# Nanobody side chains at the surface of an ASCH domain-containing protein

The target is an ASCH domain-containing protein from the Patescibacteria group.

Target sequence: MGEIITYKSSPISKYCQMKFGDGDRILISVARSGIKIVKLKWAGLVPSETIFQISTADLFSDNYKFARGRLTERSFALDMLDVFKEIFLKLDSLNEVKEELNLIFVK

Starting nanobody, numbered sequentially rather than by an antibody scheme: QVQLQESGGGLVQAGGSLRLSCAASGNIDLIHIMGWYRQAPGKEREFVAGIIGDDGYDADSVKGRFTISRDNAKNTVYLQMNSLKPEDTAVYYCAATDVMGDRKYWGQGTQVTVSS

A model of the two together, with the target as the first chain:
Amino acid sequence: MGEIITYKSSPISKYCQMKFGDGDRILISVARSGIKIVKLKWAGLVPSETIFQISTADLFSDNYKFARGRLTERSFALDMLDVFKEIFLKLDSLNEVKEELNLIFVK
Amino acid sequence: QVQLQESGGGLVQAGGSLRLSCAASGNIDLIHIMGWYRQAPGKEREFVAGIIGDDGYDADSVKGRFTISRDNAKNTVYLQMNSLKPEDTAVYYCAATDVMGDRKYWGQGTQVTVSS
Repeated sequence: MGEIITYKSSPISKYCQMKFGDGDRILISVARSGIKIVKLKWAGLVPSETIFQISTADLFSDNYKFARGRLTERSFALDMLDVFKEIFLKLDSLNEVKEELNLIFVK
Repeated sequence: QVQLQESGGGLVQAGGSLRLSCAASGNIDLIHIMGWYRQAPGKEREFVAGIIGDDGYDADSVKGRFTISRDNAKNTVYLQMNSLKPEDTAVYYCAATDVMGDRKYWGQGTQVTVSS
């Protein structure tokens, strides 16, 4: 099971740090420019690997129609971080996070 | 464009305390990770403490003696340094990480000197 370490929200920026049973940590960052998920190197709290990234422009492309049809940019940022959070809370490892992201976002 | 300004450094006797401040300004809405590093003469810059949200982490070399904290209303991060030792003598640098832009910002540094 994933564990929430930090969750912060503002009108224009939102982030969530999560830890998994394998000891890996991620930071989910959301802003007007898009969504980015990075692996954290625990000592120093340093991003070590980009797990997932999508710009706001790509997210509202034709391949993501259903998300665009429900959401403003601000609403989407809040919804998607919470969506990722709820999905990842049920996962046991960073590898499962990567697999799940590949299922959600098809190129 | 994020600017970081450190303050609070100085000369202190061993066993004493100092509080460092780092005021952040500019496009800070994307700064989700902040921290402190230090560099002694002839050594590499080393991690001291970091903070994401209100959750701080300190390096083993300073564990129990230093505490990182944040005042979000002032966009300021603090490093409370207690029980200072001569080996803590270094230039202390504030750092901020823009995860979305893959950038790390550094302050100019503040000197901390601990005399015996």

Every structure and every effect on binding described here comes from computation, and none has been measured.

## CDR2 and neighbouring CDR1

What does Ile52Ser/Tyr57Phe/Asp102Phe do to the starting binder?

The modelled interface deteriorates sharply, so the starting design remains the incumbent, the best so far. In it, Ile52 rests against target Thr6, Tyr15 and Leu45, Tyr57 meets target Trp42 and Ala43, and Asp102 in CDR3 forms a salt bridge with target Lys36. The variant cannot be placed reliably, so lost hydrophobic and charge contacts are only a plausible explanation.

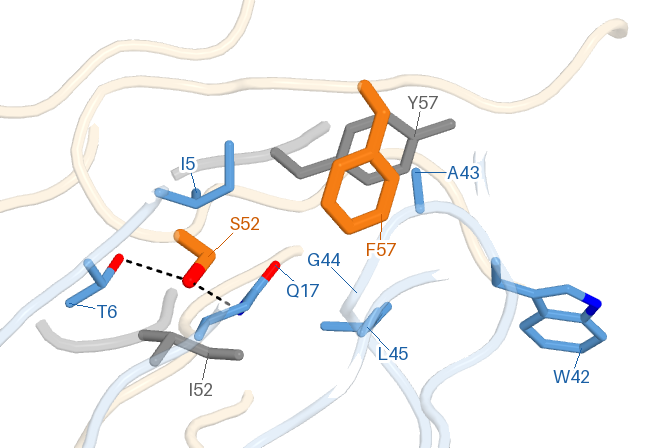
Ile52Ser and Tyr57Phe, with old side chains gray, new ones orange and target residues, including Thr6, Trp42 and Leu45, blue. The close-ups each come from a single predicted structure, whose polar contacts are dashed; the text counts only contacts that most of the models share.

How does Ile51Tyr/Gly53Arg fare in CDR2?

It scores far below the incumbent. Ile51 originally grazes target Leu45, while the Gly53 backbone hydrogen-bonds to target Tyr15. Both swaps add bulk that the loop may not accommodate, but no dependable structure emerges to check this.

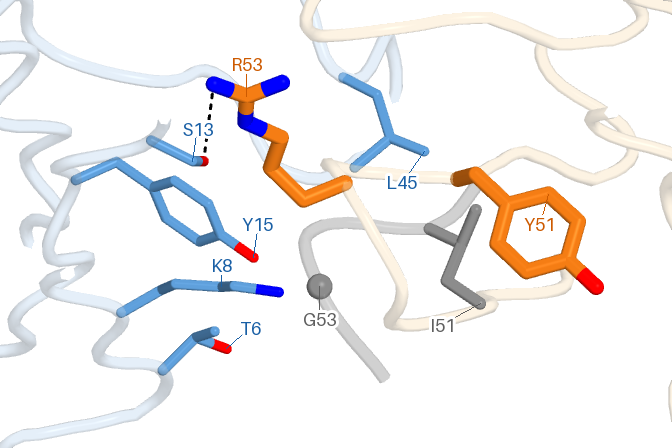
Gly53Arg and Ile51Tyr, with target Thr6, Lys8, Tyr15 and Leu45.

What follows from Ile33Pro/Ile52Val/Asp54Ser?

This step comes out behind in the prediction. In CDR1, Pro33 keeps target Leu45 but gives up Leu27 and Pro47. Val52 loses the isoleucine's packing, and Ser54 loses the salt bridge to target Lys8. Gains elsewhere, including a bridge from Asp55 to target Arg25, apparently fail to compensate.

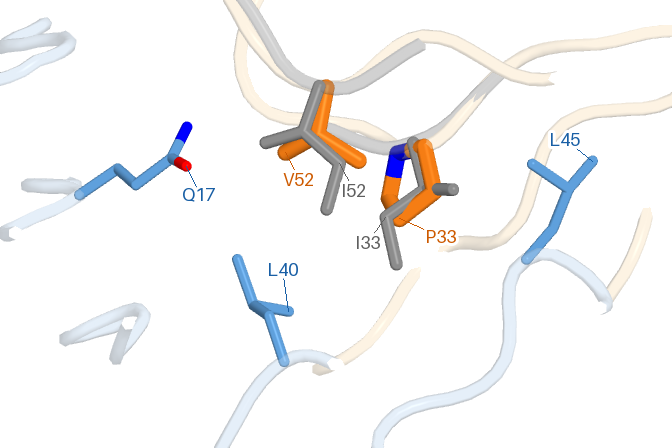
Ile52Val and Ile33Pro near target Gln17, Leu40 and Leu45, with the old binder overlaid on the new pose.

What is the effect of Tyr57His alone?

The swap is predicted to be beneficial and enters the incumbent. Tyrosine lies against target Trp42 and Ala43, whereas histidine only brushes Ala43. Meanwhile, binder Asp55 gains a hydrogen bond to target Gln17 and a salt bridge to Arg25, suggesting an indirect benefit through the way CDR2 settles.

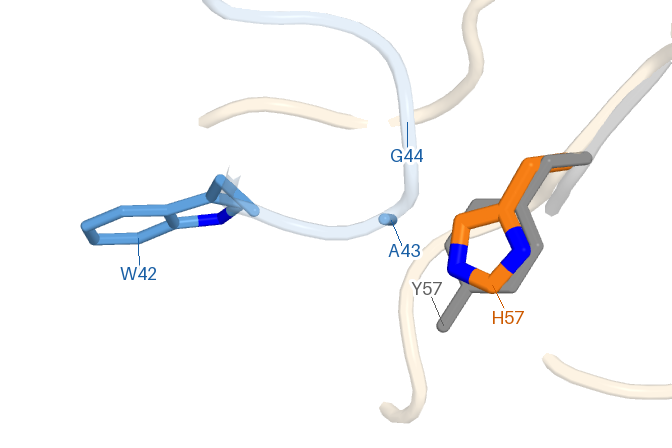
Tyr57His beside target Trp42, Ala43 and Gly44.

How does the interface respond to Asp29Glu in CDR1?

The prediction is essentially unchanged, and Asp29 stays. Either residue contacts target Ile12 and bonds through its backbone to target Ser13, an interaction that need not depend on side-chain length. A new hydrogen bond from His57 to target Arg25 brings no evident advantage.

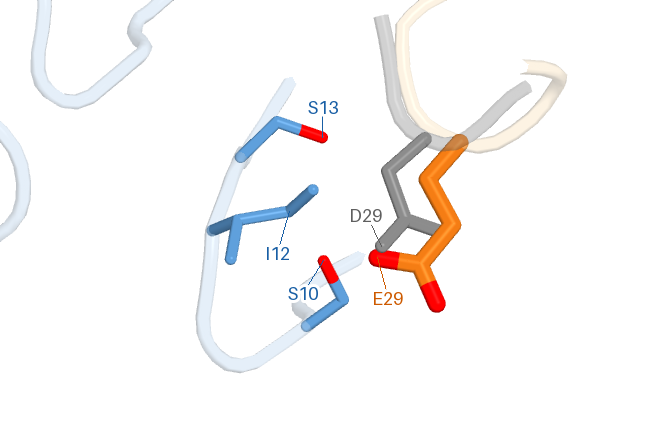
Asp29Glu with target Ser10, Ile12 and Ser13.

Where does Gly53Asn/Lys104Leu leave the design?

The modelled interface improves greatly, and both swaps are carried forward. Where glycine offers a backbone bond to target Tyr15, Asn53 nestles against target Thr6, Lys8 and Tyr15 and hydrogen-bonds to Thr6 and the Tyr7 backbone. A compact amide, able to donate and accept hydrogen bonds, seems well suited to these strands.

In CDR3, Leu104 lightly meets target Leu45 and Val46, where lysine has no lasting contact. Framework Tyr37 also engages target Leu45, although Asp54 loses its bridge to target Lys8. Neither swap is tested alone, so the credit cannot be divided.

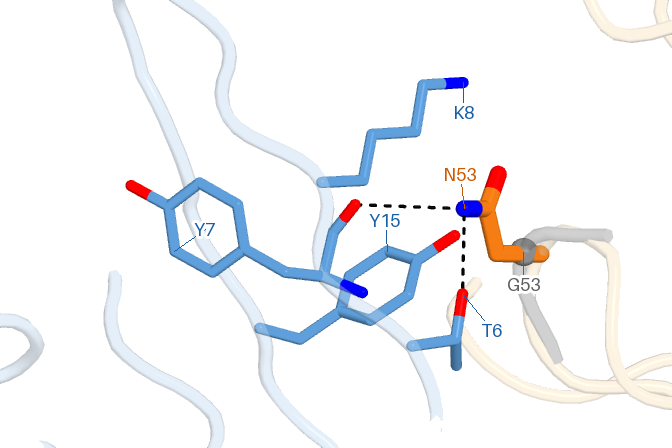
Gly53Asn among target Thr6, Tyr7, Lys8 and Tyr15.

What comes of His32Asn/Asp54Ser/Asp55Tyr?

The combination scores below the new incumbent. Asn32 lacks the histidine's hydrogen bond to target Ser13, and Ser54 lacks the aspartate's bond to target Thr6. Tyr55 still hydrogen-bonds to target Arg25 but cannot pair with its charge. Thinner polar contacts may explain the decline, along with Val99 losing its backbone bond to target Lys36.

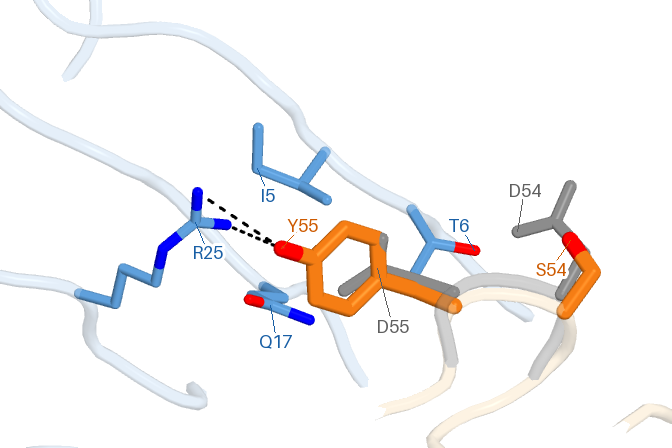
Asp55Tyr and Asp54Ser facing target Ile5, Thr6, Gln17 and Arg25.

## Between the target's strands and its Leu45 loop

How does His32Asn/Gly50Arg/Gly101Asn compare?

It comes out ahead in the prediction and becomes the incumbent. Gly50 in CDR2 hardly reaches the target, but Arg50 lies against target Leu45 and hydrogen-bonds to the backbone of Lys41 and Gly44. A long hydrogen-bond donor may suit that loop's carbonyls. Asn32 sits against target Tyr15 and Leu27, giving up the histidine's bonds to Ser13 and Ser29, while position 101 makes no persistent contact before or after. Which swap matters remains unresolved.

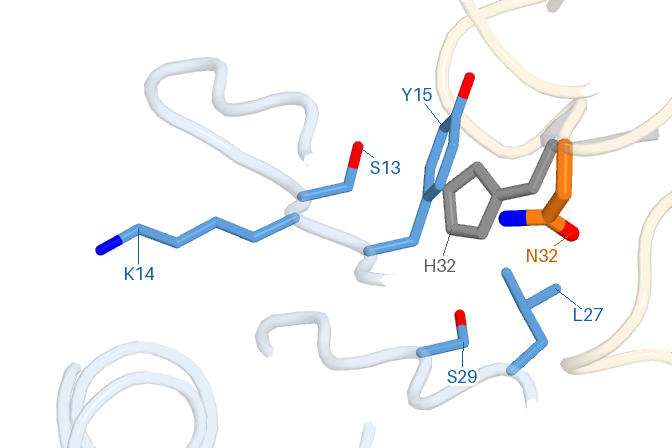
His32Asn with target Ser13, Tyr15, Leu27 and Ser29.

What happens with Ile52Leu/Asn53Phe?

The pair is predicted to be deleterious. Leu52 trades target Tyr15 for Gln17 and Leu27. Phe53 still covers target Thr6, Lys8 and Tyr15 but makes none of the asparagine's hydrogen bonds, which suggests that filling this space is only part of the job.

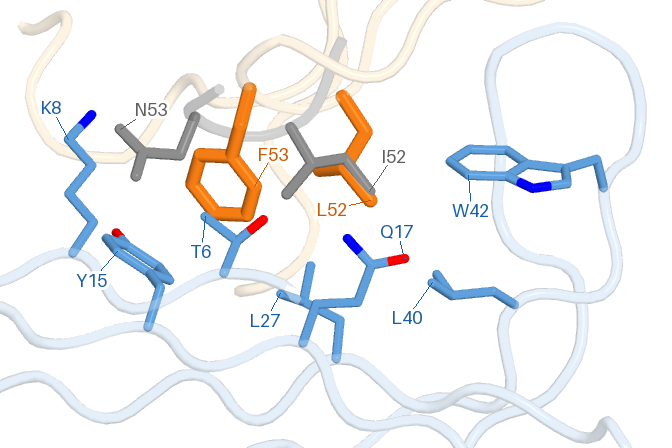
Asn53Phe and Ile52Leu near target Thr6, Lys8, Tyr15, Gln17 and Leu27.

What is predicted for Leu30Tyr/Ile52Trp/Asp55Gly?

This step falls far behind the incumbent. Tyr30 picks up target Ile12, and Trp52 spreads beyond target Tyr15 onto Thr6, Gln17, Leu27 and Leu40. However, Gly55 loses all the aspartate's contacts, Asn53 loses its bond to target Thr6, and Arg50 sits near the similarly positive target Arg25. Extra aromatic surface apparently cannot replace the polar network.

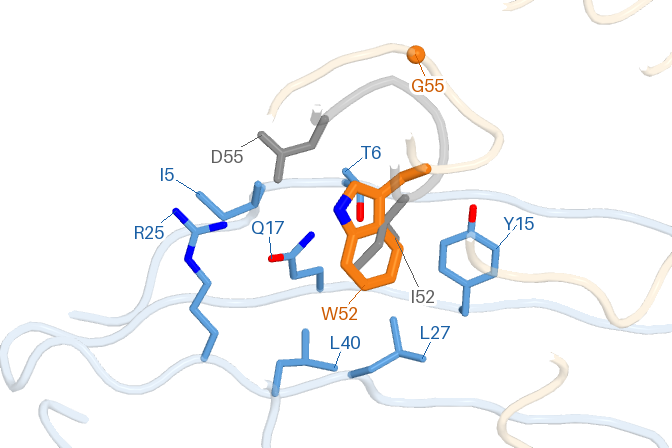
Ile52Trp and Asp55Gly with target Thr6, Tyr15, Gln17, Arg25 and Leu27.

How does Asp55Ile/Ala96Arg turn out?

The modelled interface deteriorates severely, leaving no trustworthy arrangement of the complex. Isoleucine cannot reproduce the polar bonds from Asp55 to target Gln17 and Arg25. In CDR3, arginine puts bulk and charge where alanine just skims target Leu45. Either swap could be responsible.

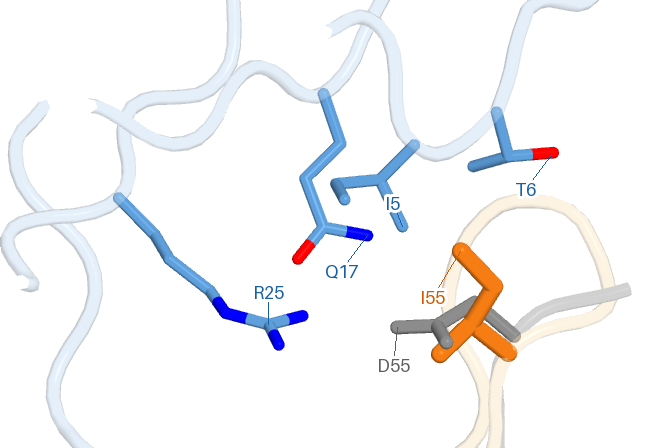
Asp55Ile overlaid on the earlier pose, near target Ile5, Thr6, Gln17 and Arg25.

What does Ile33Val/Asn53Lys/Thr97Ile bring?

It scores below the incumbent. Val33 preserves the contact with target Leu45. Lys53 keeps the bond to the target's Tyr7 backbone but loses those to Thr6 and Tyr15. In CDR3, Ile97 leans on target Leu45 and Val46 without the hydroxyl that lets threonine bond to the Leu45 backbone. Lost hydrogen bonds are again a likely cost.

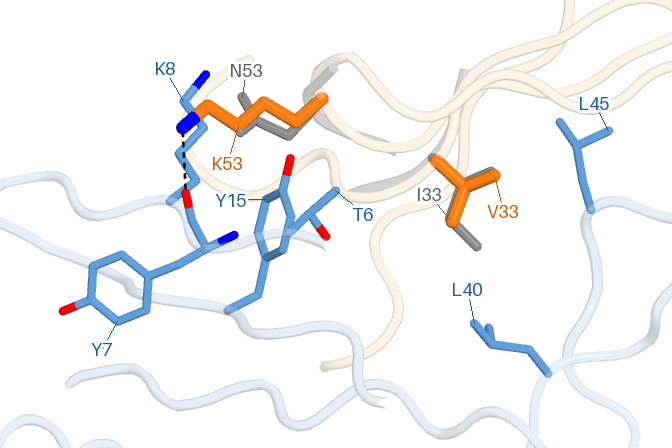
Asn53Lys and Ile33Val with target Thr6, Tyr7, Tyr15 and Leu45.

Where does Arg50Ala/Leu104Phe stand?

It is predicted to be neutral, and the incumbent is kept. Ala50 still touches target Leu45 but drops the bonds to the loop's backbone, while Phe104 sits more fully on target Leu45 and Val46 than leucine does. The effects may cancel, or the arginine's bonds may contribute little.

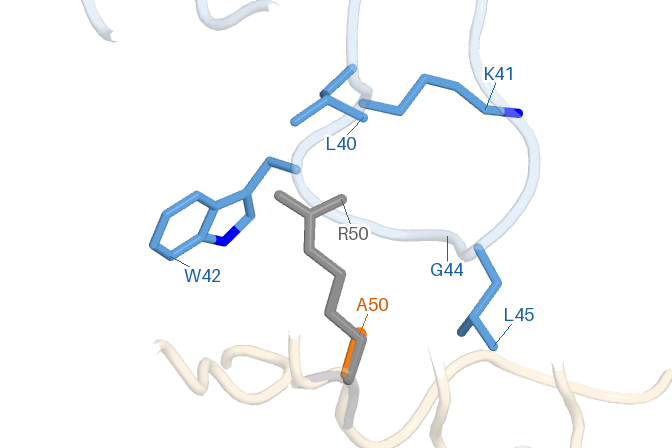
Arg50Ala beside target Lys41, Trp42, Gly44 and Leu45.

## Contacts across CDR1, CDR2 and CDR3

What results from Asp29Thr/Asp102Arg?

The variant comes out far behind in the prediction. Asp29 normally contacts target Ile12 and Ser13, and Asp102 pairs with target Lys36. Reversing the charge at 102 could turn attraction into repulsion, but the variant's placement is too uncertain to show this, and Thr29 may contribute.

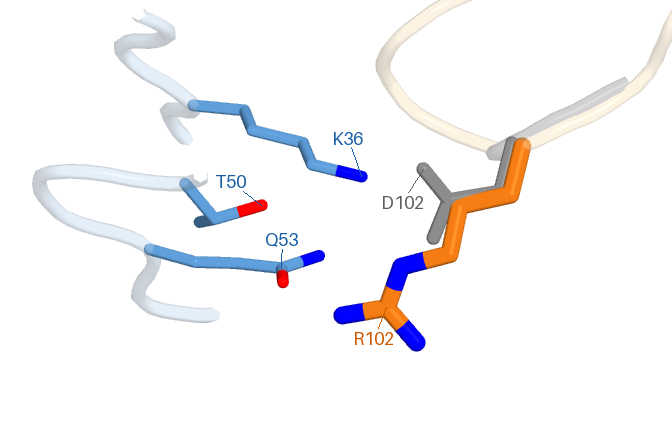
Asp102Arg superimposed on the earlier pose, with target Lys36, Thr50 and Gln53.

How does the binder take Asp29Ser/Leu30Asp/Asp55Phe?

These swaps are predicted to be strongly deleterious. Phenylalanine removes the charge that pairs with target Arg25, while the CDR1 swaps alter the stretch beside target Ile12 and Ser13. With no reliable model of the new contacts, the cause stays open.

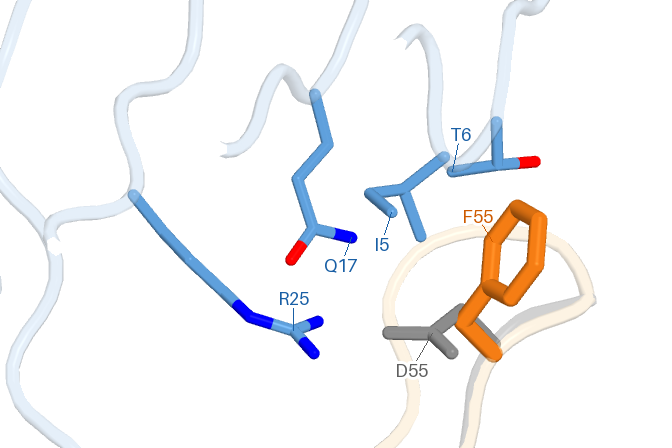
Asp55Phe placed on the earlier pose, with target Ile5, Thr6, Gln17 and Arg25.

What happens when His57Tyr restores the original residue?

It scores about level with the incumbent, which keeps His57. Tyrosine still rests on target Trp42 but lacks the histidine's bond to its backbone, and Arg50 loses its bonds to the same loop. These losses do not explain the tie. Histidine's earlier advantage seems to depend on the surrounding sequence.

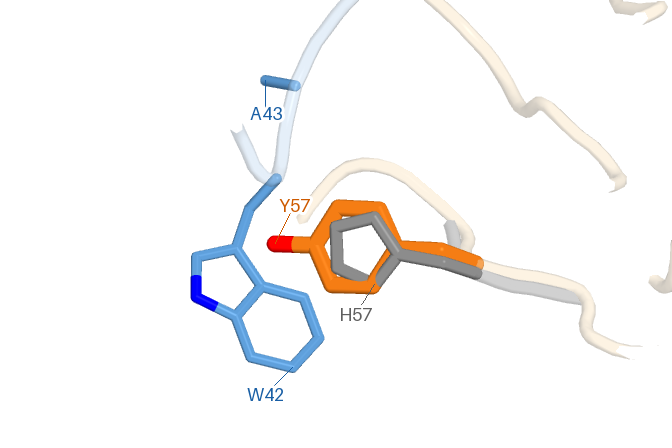
His57Tyr next to target Trp42 and Ala43.

And what of the double reversion Asn32His/His57Tyr?

The modelled interface holds steady, and neither swap is adopted. His32 keeps target Tyr15 and Leu27 and adds a hydrogen bond to Ser29, while the loop bonds from positions 50 and 57 disappear again. Either histidine or asparagine therefore appears acceptable at 32.

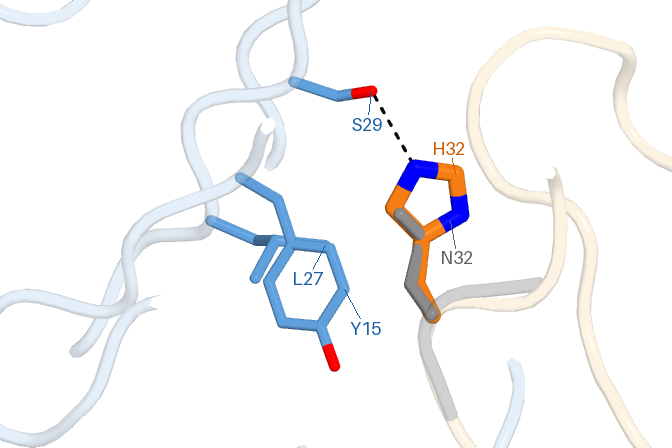
Asn32His with target Tyr15, Leu27 and Ser29.

What is the outcome of Asp54Pro/Asp102Pro?

This step scores far below the incumbent. It removes the side chains that hydrogen-bond to target Thr6 and pair with target Lys36. Proline also restricts the backbone and might distort either loop, though no credible complex is available to inspect.

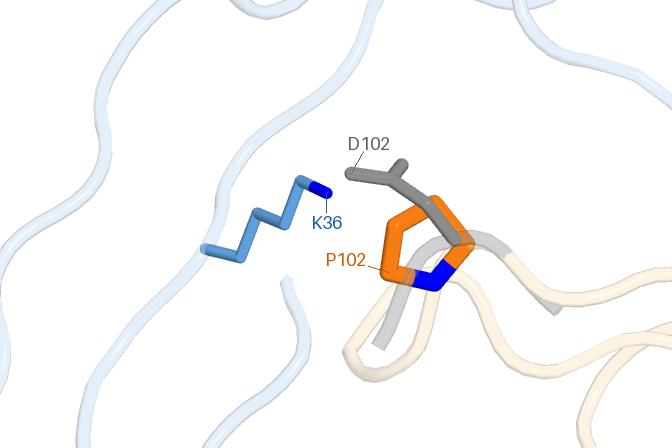
Asp102Pro overlaid on the earlier pose beside target Lys36.

How does Asp29Trp/Asp54His/Met100Ser perform?

The prediction puts it far behind. In the incumbent, Met100 of CDR3 stretches across target Ser29, Val30, Gly34, Ile35 and Lys36, a surface that serine is probably too short to cover. The other swaps replace acidic residues near target Ile12 and Thr6 with rings. The variant has no settled pose, and the effects cannot be separated.

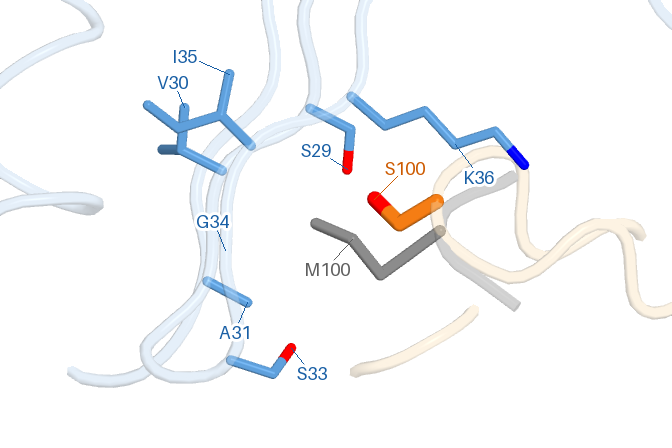
Met100Ser superimposed on the earlier pose, with target Ser29, Val30, Gly34, Ile35 and Lys36.

## The whole interface

The best design overall carries His32Asn/Gly50Arg/Gly53Asn/Tyr57His/Gly101Asn/Lys104Leu. It scores far above the start, and its interface is predicted with confidence.

Final sequence: QVQLQESGGGLVQAGGSLRLSCAASGNIDLINIMGWYRQAPGKEREFVARIINDDGHDADSVKGRFTISRDNAKNTVYLQMNSLKPEDTAVYYCAATDVMNDRLYWGQGTQVTVSS

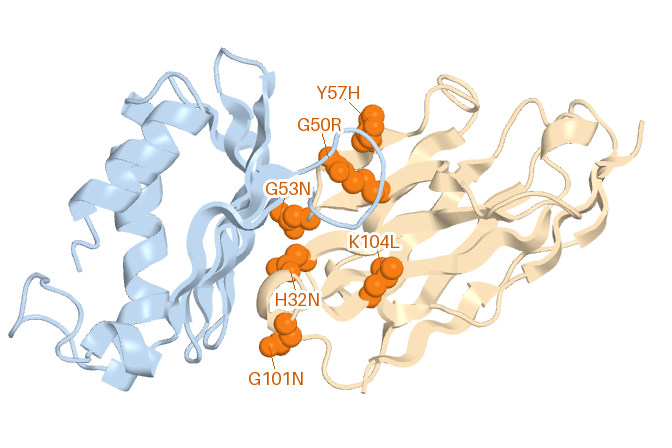
The final complex, with the target pale blue, the binder pale orange and side chains that differ from the start as orange spheres.

Against the target's strands, the predictions favor a CDR2 with compact polar side chains. Asn53, which arrives with Leu104 in the largest gain, bonds to target Thr6 and Tyr7. Asp54 also bonds to target Thr6, and Asp55 supplies a negative charge beside target Gln17 and Arg25. Next to them, hydrophobic Ile52 rests on target Tyr15. Every variant replacing one of these four scores lower, though always with other swaps present.

Around target Leu45, the favored designs combine hydrophobic contact from Ile33 and framework Phe47 with the hydroxyl-bearing Tyr37 and Thr97, which bond to the target backbone. In CDR3 they keep nonpolar Val99 and Met100, with acidic Asp102 opposite target Lys36. There is more latitude elsewhere in the binder: glutamate at 29, histidine at 32, tyrosine at 57 in the final background, and alanine at 50 together with phenylalanine at 104.

The predictions argue against removing the negative charges at 55 and 102, putting proline at these loop contacts, or giving up the hydrogen bonds at 53 and 55 for bulkier side chains.